# Reading a Nanobody Interface, Mutation by Mutation

Our starting design is a 118-residue nanobody, and its target is an archaeal aminoglycoside phosphotransferase domain-containing protein.

Target sequence: MSLFGLGSVHFSISGKRRMEAEYAFNDLLSRRGIPVPSILGADQKSRTILFSYVSGDQLSNLLPRMAGGTQIGQREREAAYQAGKLMAGAHQLEAALGDTKPENFLVEKKGDVTLVDLEQARYRGDYSWDLAEFLFYSGHYWLSFNKTLAGYVDAFIKGYREQGSATTIRAAASPRYVRVFSVWTPPNILHHVRKKLTEV

Starting design: EVQLVESGGGLVQAGGSLRLSCAASGSISNSDIMRWYRQAPGKQRELVASIDKDGIAQYVDSVKGRFTISRDNAENTLYLQMNSLKPEDTAVYYCWDAPEGDFDPVYWGQGTQVTVSS

Structure prediction before any mutation:
């Protein structure tokens, strides 16, 4: 599942358990209207799943342009909002995504988002980790907490709060999550993103 | 594993220029973010500049307009052009590399000394 964000149909699963998670959670989320690629076929012997083509840019490819600019664009604001919304939708279905790096969110022209790479998903897993990974890891594209990063975080929180718990948002600020990202994300950014999460 | 080796440091008069290089032992084409840090004597290591895989650069305020970060993926080298140097820029300068991937390790160079005399 490593090349999905390039707009190509690819299939590769590293293990049986991960393939089973990918299939089951894709099916669950799809049936509940959360945007994920369609499964076209699966072969357990070769540990492969064939997915429909999903057009769009990886969110990870949009973040550097956002960080280098002076204001968040409408497409990027919408993408952050939609990422929050679909993440909350998954959590309402008791699905923790497990790997919410920005590269797993495919962004179409108007900011609509398709979620990819569900092999780390778990029933009743750590919902707050999903938020922490998405926000704190995204922060490593910035050198400092500025208006564009603030807008990105605010849009995500707004989307998540449509269905998601403020308690889950506040818990994502826990030092146990924040310290994981100190390797990549500047301390000033960790501080300010954490502060926004605790103030929800 | 990637090894990073900085070079180009030295002694320079205030107002002068230096160009730092960071040679990587492996390909940097899959490096998501590369950065320069610096550490002045008795101070904590601080960010200076970063550049992504598409060449989008960012700078801390104290060096904006004077320093330019660039990367050459074909030569596996990161650069820092430092102009209008000030005594406050005196520090050991470190190269930093974050590969794209599932929490892959980050890599540090061993540093190159820059000394700016007044």
């Amino acid at each position: 599942m490593s090349l999905f964000g390039l707009g190509s149909v690819h299939f590769s699963i590293s293990g049986k358990r991960r393939m089973e998670a990918e299939y089951a959670f894709n099916d669950l989320l799809s049936r509940r209207g959360i945007p994920v690629p369609s499964i076209l076929g699966a072969d357990q012997k070769s540990r492969t799943i064939l997915f429909s083509y999903v057009s769009g840019d990886q969110l990870s490819n949009l973040l550097p342009r956002m960080a280098g600019g002076t204001q968040i664009g409408q497409r990027e604001r919408e993408a952050a909002y939609q990422a929050g919304k679909l993440m909350a939708g998954a959590h309402q279905l008791e699905a923790a995504l497990g790997d919410t790096k920005p590269e797993n969110f495919l962004v179409e022209k108007k900011g609509d988002v398709t979620l990819v790479d569900l092999e780390q998903a778990r029933y009743r897993g750590d919902y707050s980790w999903d938020l922490a990974e998405f926000l704190f890891y995204s922060g490593h594209y910035w050198l400092s907490f500025n208006k564009t990063l603030a807008g990105y975080v605010d849009a995500f929180i707004k989307g998540y709060r449509e269905q998601g718990s403020a308690t889950t948002i506040r818990a994502a600020a826990s030092p146990r999550y924040v310290r994981v990202f100190s390797v990549w994300t500047p301390p000033n950014i960790l501080h300010h993103v954490r502060k926004k999460l605790t103030e929800v | 594993e990637v090894q990073l080796v900085e070079s180009g440091g030295g002694l320079v008069q205030a107002g002068g220029s230096l160009r730092l290089s960071c040679a990587a032992s492996g390909s940097i084409s899959n490096s998501d973010i590369m950065r320069w840090y610096r550490q002045a004597p008795g101070k904590q290591r601080e960010l200076v500049a970063s550049i992504d895989k598409d060449g989008i650069a960012q700078y801390v305020d104290s060096v904006k307009g004077r320093f330019t970060i660039s990367r050459d993926n074909a030569e596996n080298t990161l650069y820092l052009q430092m102009n209008s140097l000030k005594p406050e820029d005196t520090a050991v300068y470190y190269c930093w590399d974050a590969p794209e991937g599932d929490f892959d390790p980050v890599y540090w160079g061993q540093g190159t000394q820059v000394t700016v005399s007044s």

Every structure and outcome here comes from computational prediction, with nothing measured. Residues are numbered sequentially along each chain, without an antibody numbering scheme.

All three binder loops meet the target. In CDR1, D32 and I33 lie against target Y141, while R35 hydrogen-bonds to the target backbone at H140 and W184. In CDR2, D52 and I56 rest on target P64, and S50 and Q58 on target L143, which framework L47 also touches. In CDR3, D102 forms a salt bridge with target K101, while F103 and V106 meet a patch that includes target V183 and W184.

Each variant is made from the best design so far, the baseline, and compared with it. All mutations are in the binder.

## 1. D54N

In your view, is the D54N variant a gain or a loss for binding?

Result: A predicted gain.

Neither the old aspartate nor the new asparagine at this CDR2 position holds a steady contact with the target, so the contacts do not explain the result. The mutation removes a negative charge while keeping nearly the same shape, which may suit the edge of this interface. D54N joins the baseline.

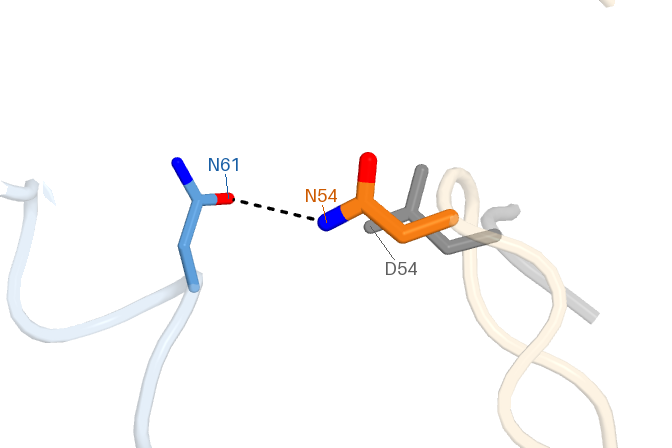
D54N near target N61, with the old side chain in gray, the new one in orange and the target in blue. In every panel, a dashed line is a polar contact in that particular model; the text follows the consensus of the predictions, so the two can differ.

## 2. Q58N

Is the Q58N variant an improvement over the baseline?

Result: Yes, a large predicted improvement.

In CDR2, glutamine touches target A67 and L143 and hydrogen-bonds to the backbone of target Y141. Asparagine, one methylene shorter, keeps that packing but bonds instead to the target backbone at P64 and G68. The shorter amide seems better placed to meet this stretch of main chain. Q58N is carried forward.

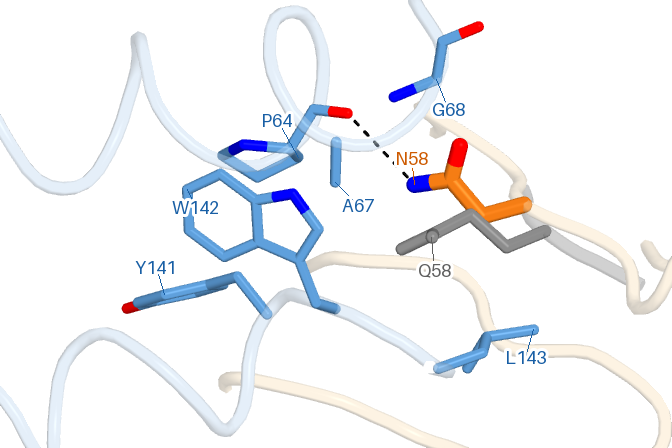
Q58N among target P64, A67, G68, Y141 and L143.

## 3. D32E

How would you characterise the effect of D32E on binding?

Result: Strongly unfavourable: predicted binding suffers badly.

The CDR1 aspartate hydrogen-bonds to target H140 and Y141 and leans against the tyrosine. With glutamate, the binder cannot be placed reliably on the target. The charge is unchanged, so the extra length may carry the carboxylate past its partners. D32 stays.

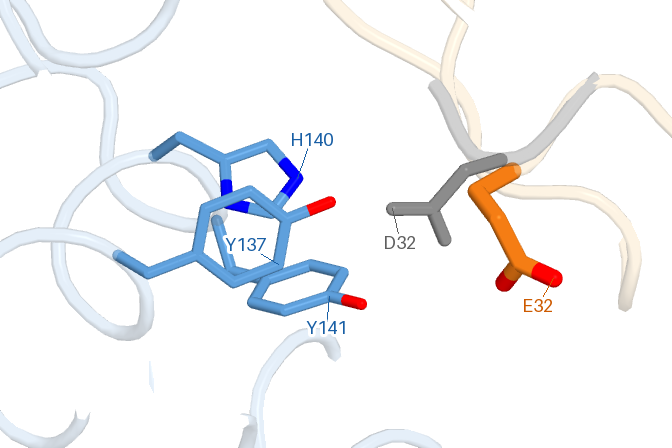
D32E laid onto the baseline's pose, beside target Y137, H140 and Y141.

## 4. Y59L

Would you call the Y59L variant a gain or a loss?

Result: Seemingly neither; the prediction is a wash.

Tyrosine at this CDR2 position only grazes target L143, and leucine does the same. The ring and its hydroxyl appear to add little to the interface. The baseline keeps Y59.

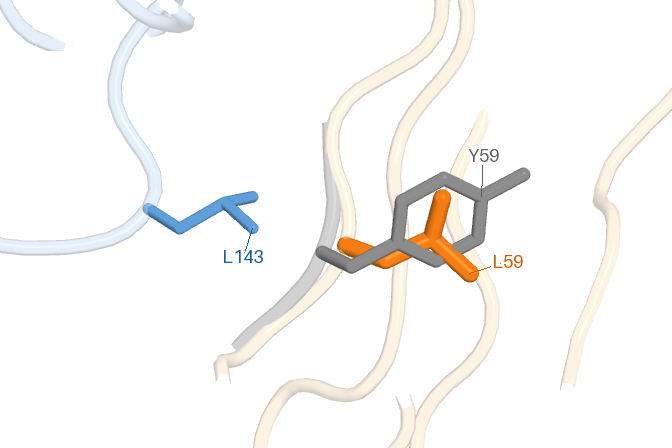
Y59L beside target L143.

## 5. V106L

Does V106L improve on the baseline for binding the target?

Result: No, it is predicted to be a long step backward.

The CDR3 valine nestles against target V183 and W184, whereas the leucine variant yields no trustworthy bound arrangement. Both side chains are hydrophobic, but leucine is longer and branches farther from the backbone. This spot probably needs the more compact shape, and V106 remains.

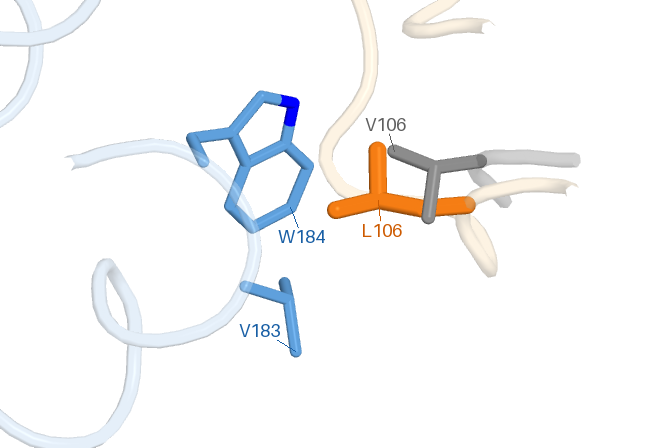
V106L with target V183 and W184.

## 6. N58G

What effect do you expect N58G to have on binding?

Result: Very unfavourable: modelled binding falls sharply.

Glycine removes the CDR2 side chain that bonds to the target backbone at P64 and G68 and touches target A67 and L143. The binder's placement becomes uncertain. Lost contacts and a more flexible loop could both contribute, and this variant cannot separate them. N58 is retained.

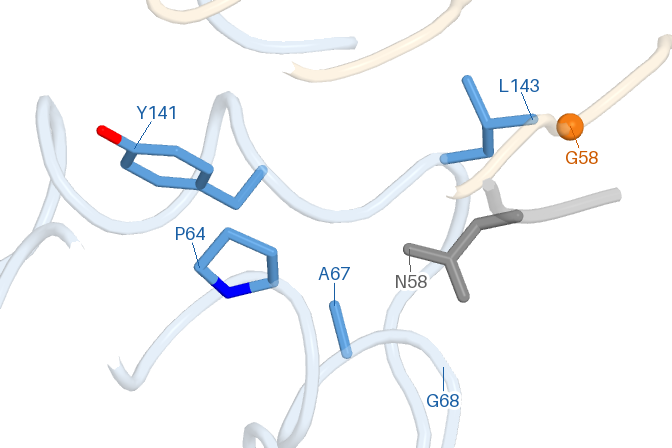
N58G among target P64, A67, G68, Y141 and L143.

## 7. K53N

Is K53N, to your mind, a gain or a loss?

Result: A large predicted loss.

This CDR2 lysine makes only glancing contact with target N61, yet with asparagine no dependable complex emerges. So faint a contact does not account for the outcome. The positive charge or the loop's conformation may matter, but either is conjecture. K53 stays.

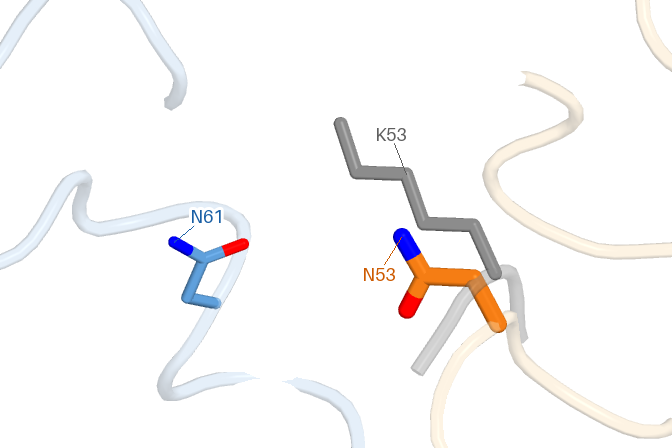
K53N near target N61.

## 8. A98K

Is the A98K variant better than the baseline?

Result: Yes, a computed improvement.

Alanine in CDR3 scarcely reaches target W184. Lysine lies along target Y137, H140 and W184 and hydrogen-bonds to Y137. Its methylenes can cover aromatic surfaces while its amino group meets a polar partner, which plausibly outweighs the contact that binder I33 loses with target H140. A98K enters the baseline.

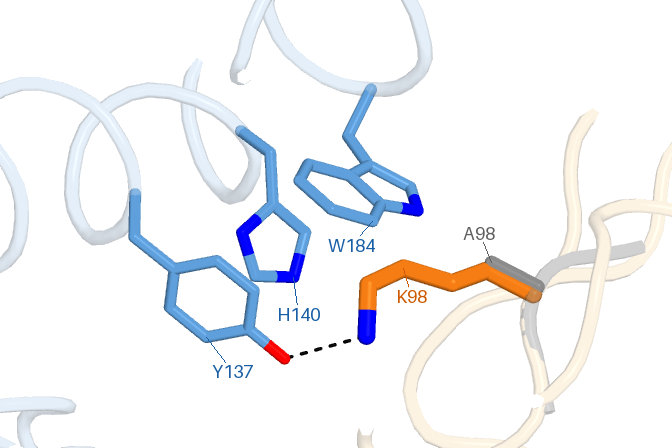
A98K with target Y137, H140 and W184.

## 9. S50R

How would you describe the effect of S50R?

Result: Strongly unfavourable for predicted binding.

The small CDR2 serine just brushes target L143. With arginine, the prediction settles on no convincing placement. A long, charged side chain may find neither room nor a partner beside this leucine: light contact need not mean free space. S50 is kept.

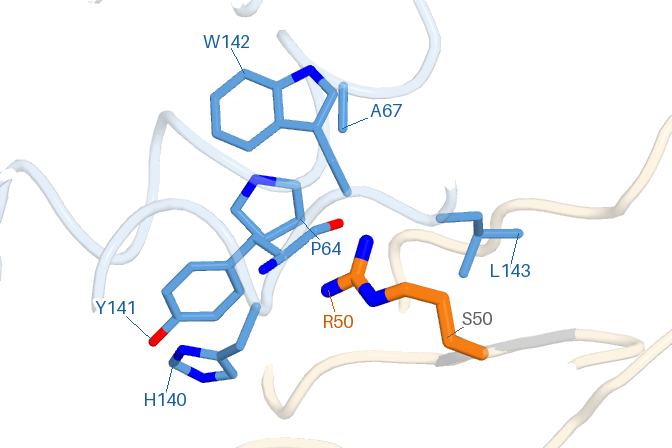
S50R laid onto the baseline's pose, among target P64, A67, H140, Y141, W142 and L143.

## 10. D52A

Would you judge D52A a gain or a loss for binding?

Result: A gain, by the prediction.

Both aspartate and alanine at this CDR2 position sit against target P64. A methyl group probably suits the nonpolar proline ring better than a carboxylate, which is costly to shield from water. Nearby, binder N54, which by now hydrogen-bonds to target N61, shifts that bond to the same residue's backbone, and this may also help. D52A is carried forward.

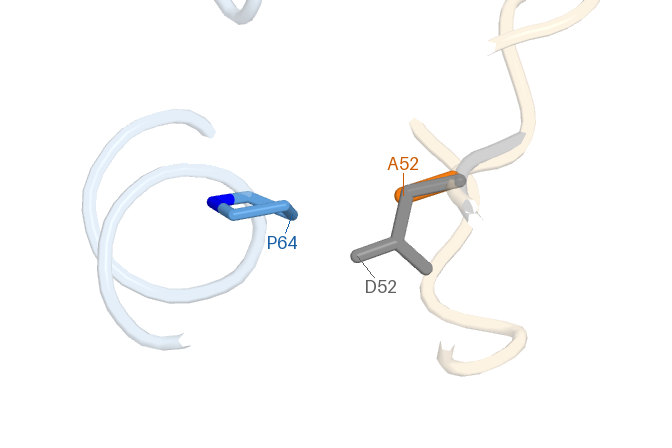
D52A beside target P64.

## 11. R35Q

Is R35Q an improvement over the baseline?

Result: No, it is a major step backward in predicted binding.

The CDR1 arginine hydrogen-bonds to the target backbone at H140 and W184. Glutamine loses those bonds and merely skims H140, while binder L47 loses contact with target P186. Arginine's reach and its broad hydrogen-bond-donating group seem necessary to bridge these target segments. R35 stays.

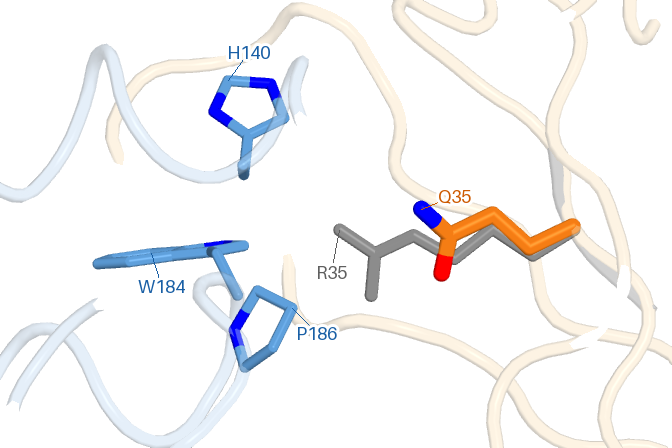
R35Q with target H140, W184 and P186.

## 12. D32V

How would you characterise what D32V does to binding?

Result: Unfavourable: predicted binding suffers.

Valine preserves the CDR1 packing against target Y141 but cannot form aspartate's hydrogen bonds to target H140 and Y141. Binder N58 picks up contact with target A67, apparently too little to compensate. Packing alone seems insufficient here, and the baseline keeps D32.

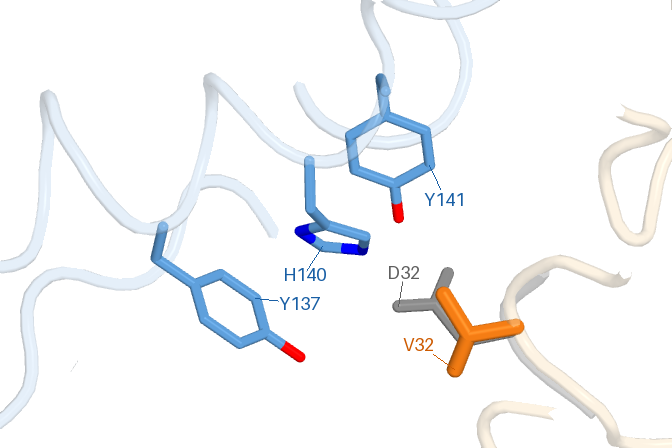
D32V beside target Y137, H140 and Y141.

## 13. I56V

Gain or loss: where would you put I56V?

Result: Seemingly neither; computed binding is about the same.

Valine is one carbon smaller than isoleucine, yet from this CDR2 position it still covers target P64 and R65. Binder N58 also gains contact with target A67. Either branched hydrophobic residue appears adequate, and I56 remains.

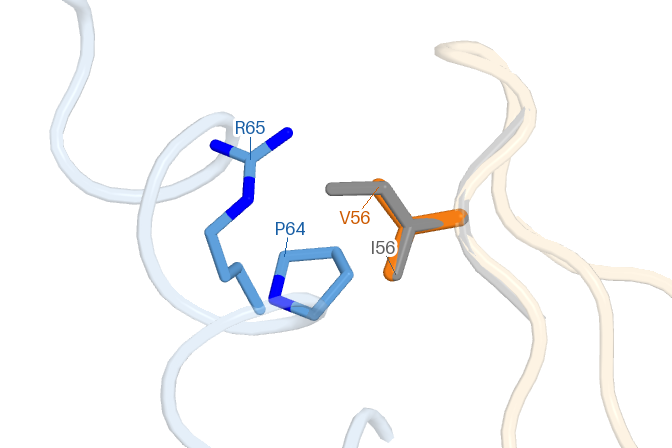
I56V with target P64 and R65.

## 14. Y59M

Does the Y59M variant improve on the baseline?

Result: No, it is predicted to be on par.

Flexible methionine makes the same marginal contact from CDR2 to target L143 as tyrosine does. Binder L47 loses its contact with target P186 at no evident cost, which suggests that the same loss is not the main problem in R35Q. Y59 stays.

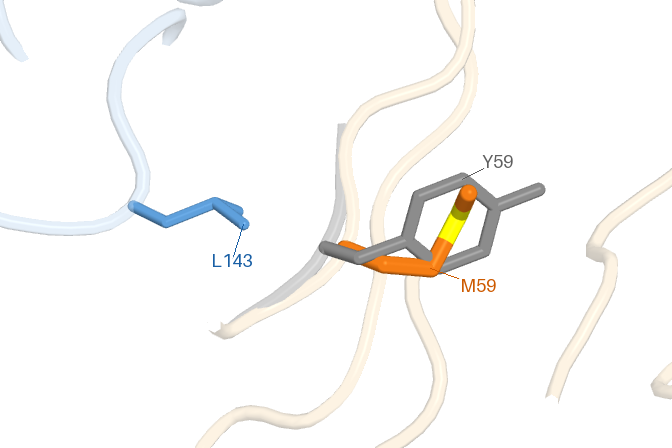
Y59M beside target L143.

## 15. D32N

What is the likely effect of D32N on binding?

Result: Unfavourable: modelled binding weakens.

Asparagine keeps the CDR1 hydrogen bonds to target H140 and Y141, and binder N58 gains contact with target A67. However, the negative charge and the packing against Y141 are gone. Taken with D32E and D32V, this suggests that the site favours aspartate's charge and length together. D32 is retained.

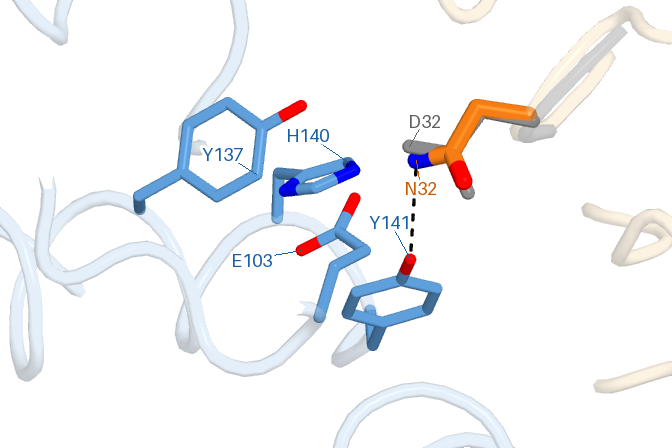
D32N among target E103, Y137, H140 and Y141.

## 16. Y59R

In your view, is Y59R a gain or a loss?

Result: Neither; a predicted wash.

Arginine, like tyrosine, hardly meets target L143, and binder L47 again parts from target P186. Aromatic, aliphatic and positively charged residues fare alike at this CDR2 position, so it probably lies at the margin of the interface. The baseline is unchanged.

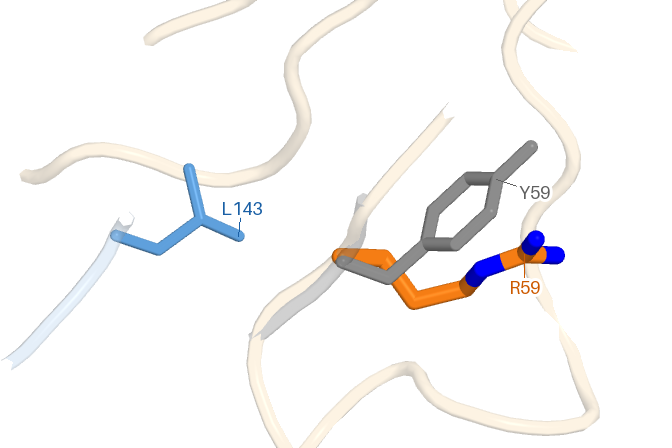
Y59R beside target L143.

## 17. I33W

Is the I33W variant an improvement for binding the target?

Result: No, it is a large predicted setback.

The CDR1 isoleucine rests against target Y141. With tryptophan, the bound position is too uncertain for us to read new contacts. The bulky indole may crowd the surface that neighbouring binder D32 also uses. I33 stays.

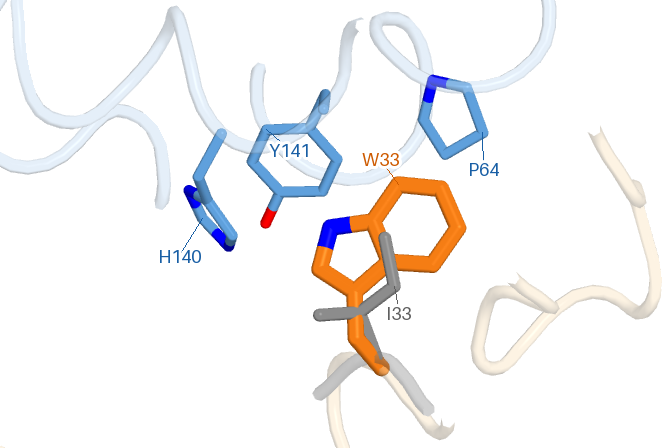
I33W with target P64, H140 and Y141.

## The resulting design

The best design carries D52A, D54N, Q58N and A98K. Its predicted binding is far better than the starting design's, and its interface is modelled with confidence.

Final sequence: EVQLVESGGGLVQAGGSLRLSCAASGSISNSDIMRWYRQAPGKQRELVASIAKNGIANYVDSVKGRFTISRDNAENTLYLQMNSLKPEDTAVYYCWDKPEGDFDPVYWGQGTQVTVSS

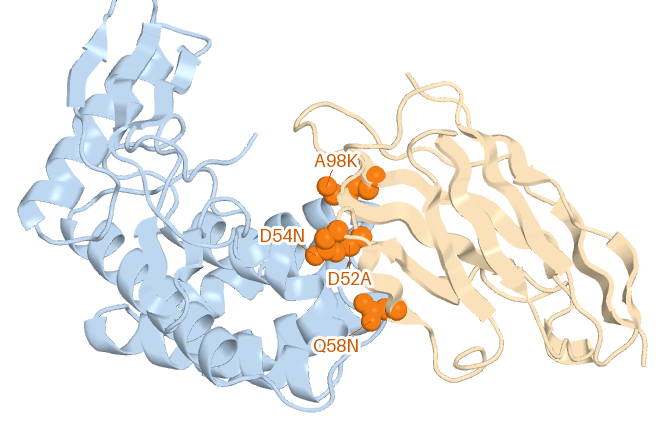
The whole final complex, with the target in pale blue, the binder in pale orange and the side chains that differ from the start as orange spheres.

## What this target wants from a binder

Around target Y137, H140, Y141 and W184, the predictions favour charged side chains with suitable reach for hydrogen bonding: a short aspartate at binder position 32, an arginine at 35 to span the target backbone, and a lysine at 98 to lie along the rings.

Along target N61 to G68, they favour modest, uncharged side chains at the binder's contact points: asparagine at 58 and 54 for backbone hydrogen bonds, alanine at 52 against target P64, and isoleucine or valine at 56.

Hydrophobic contacts fill out the site, with binder I33 on target Y141 and binder V106 on target V183. Binder L47 and V60 meet target L143, binder W96 meets target W184, and binder D102 pairs with target K101 despite the like charge of target D99 nearby, although no variant tests these four binder positions.

The predictions disfavour the bulkier residues tried at binder positions 33, 50 and 106, aspartate at 52 or 54, glycine at 58, glutamine at 35 and every replacement tried at 32. Light contact alone is a poor guide to what can change: binder position 59 accepts varied side chains, yet the predictions strongly favour keeping lysine over asparagine at 53.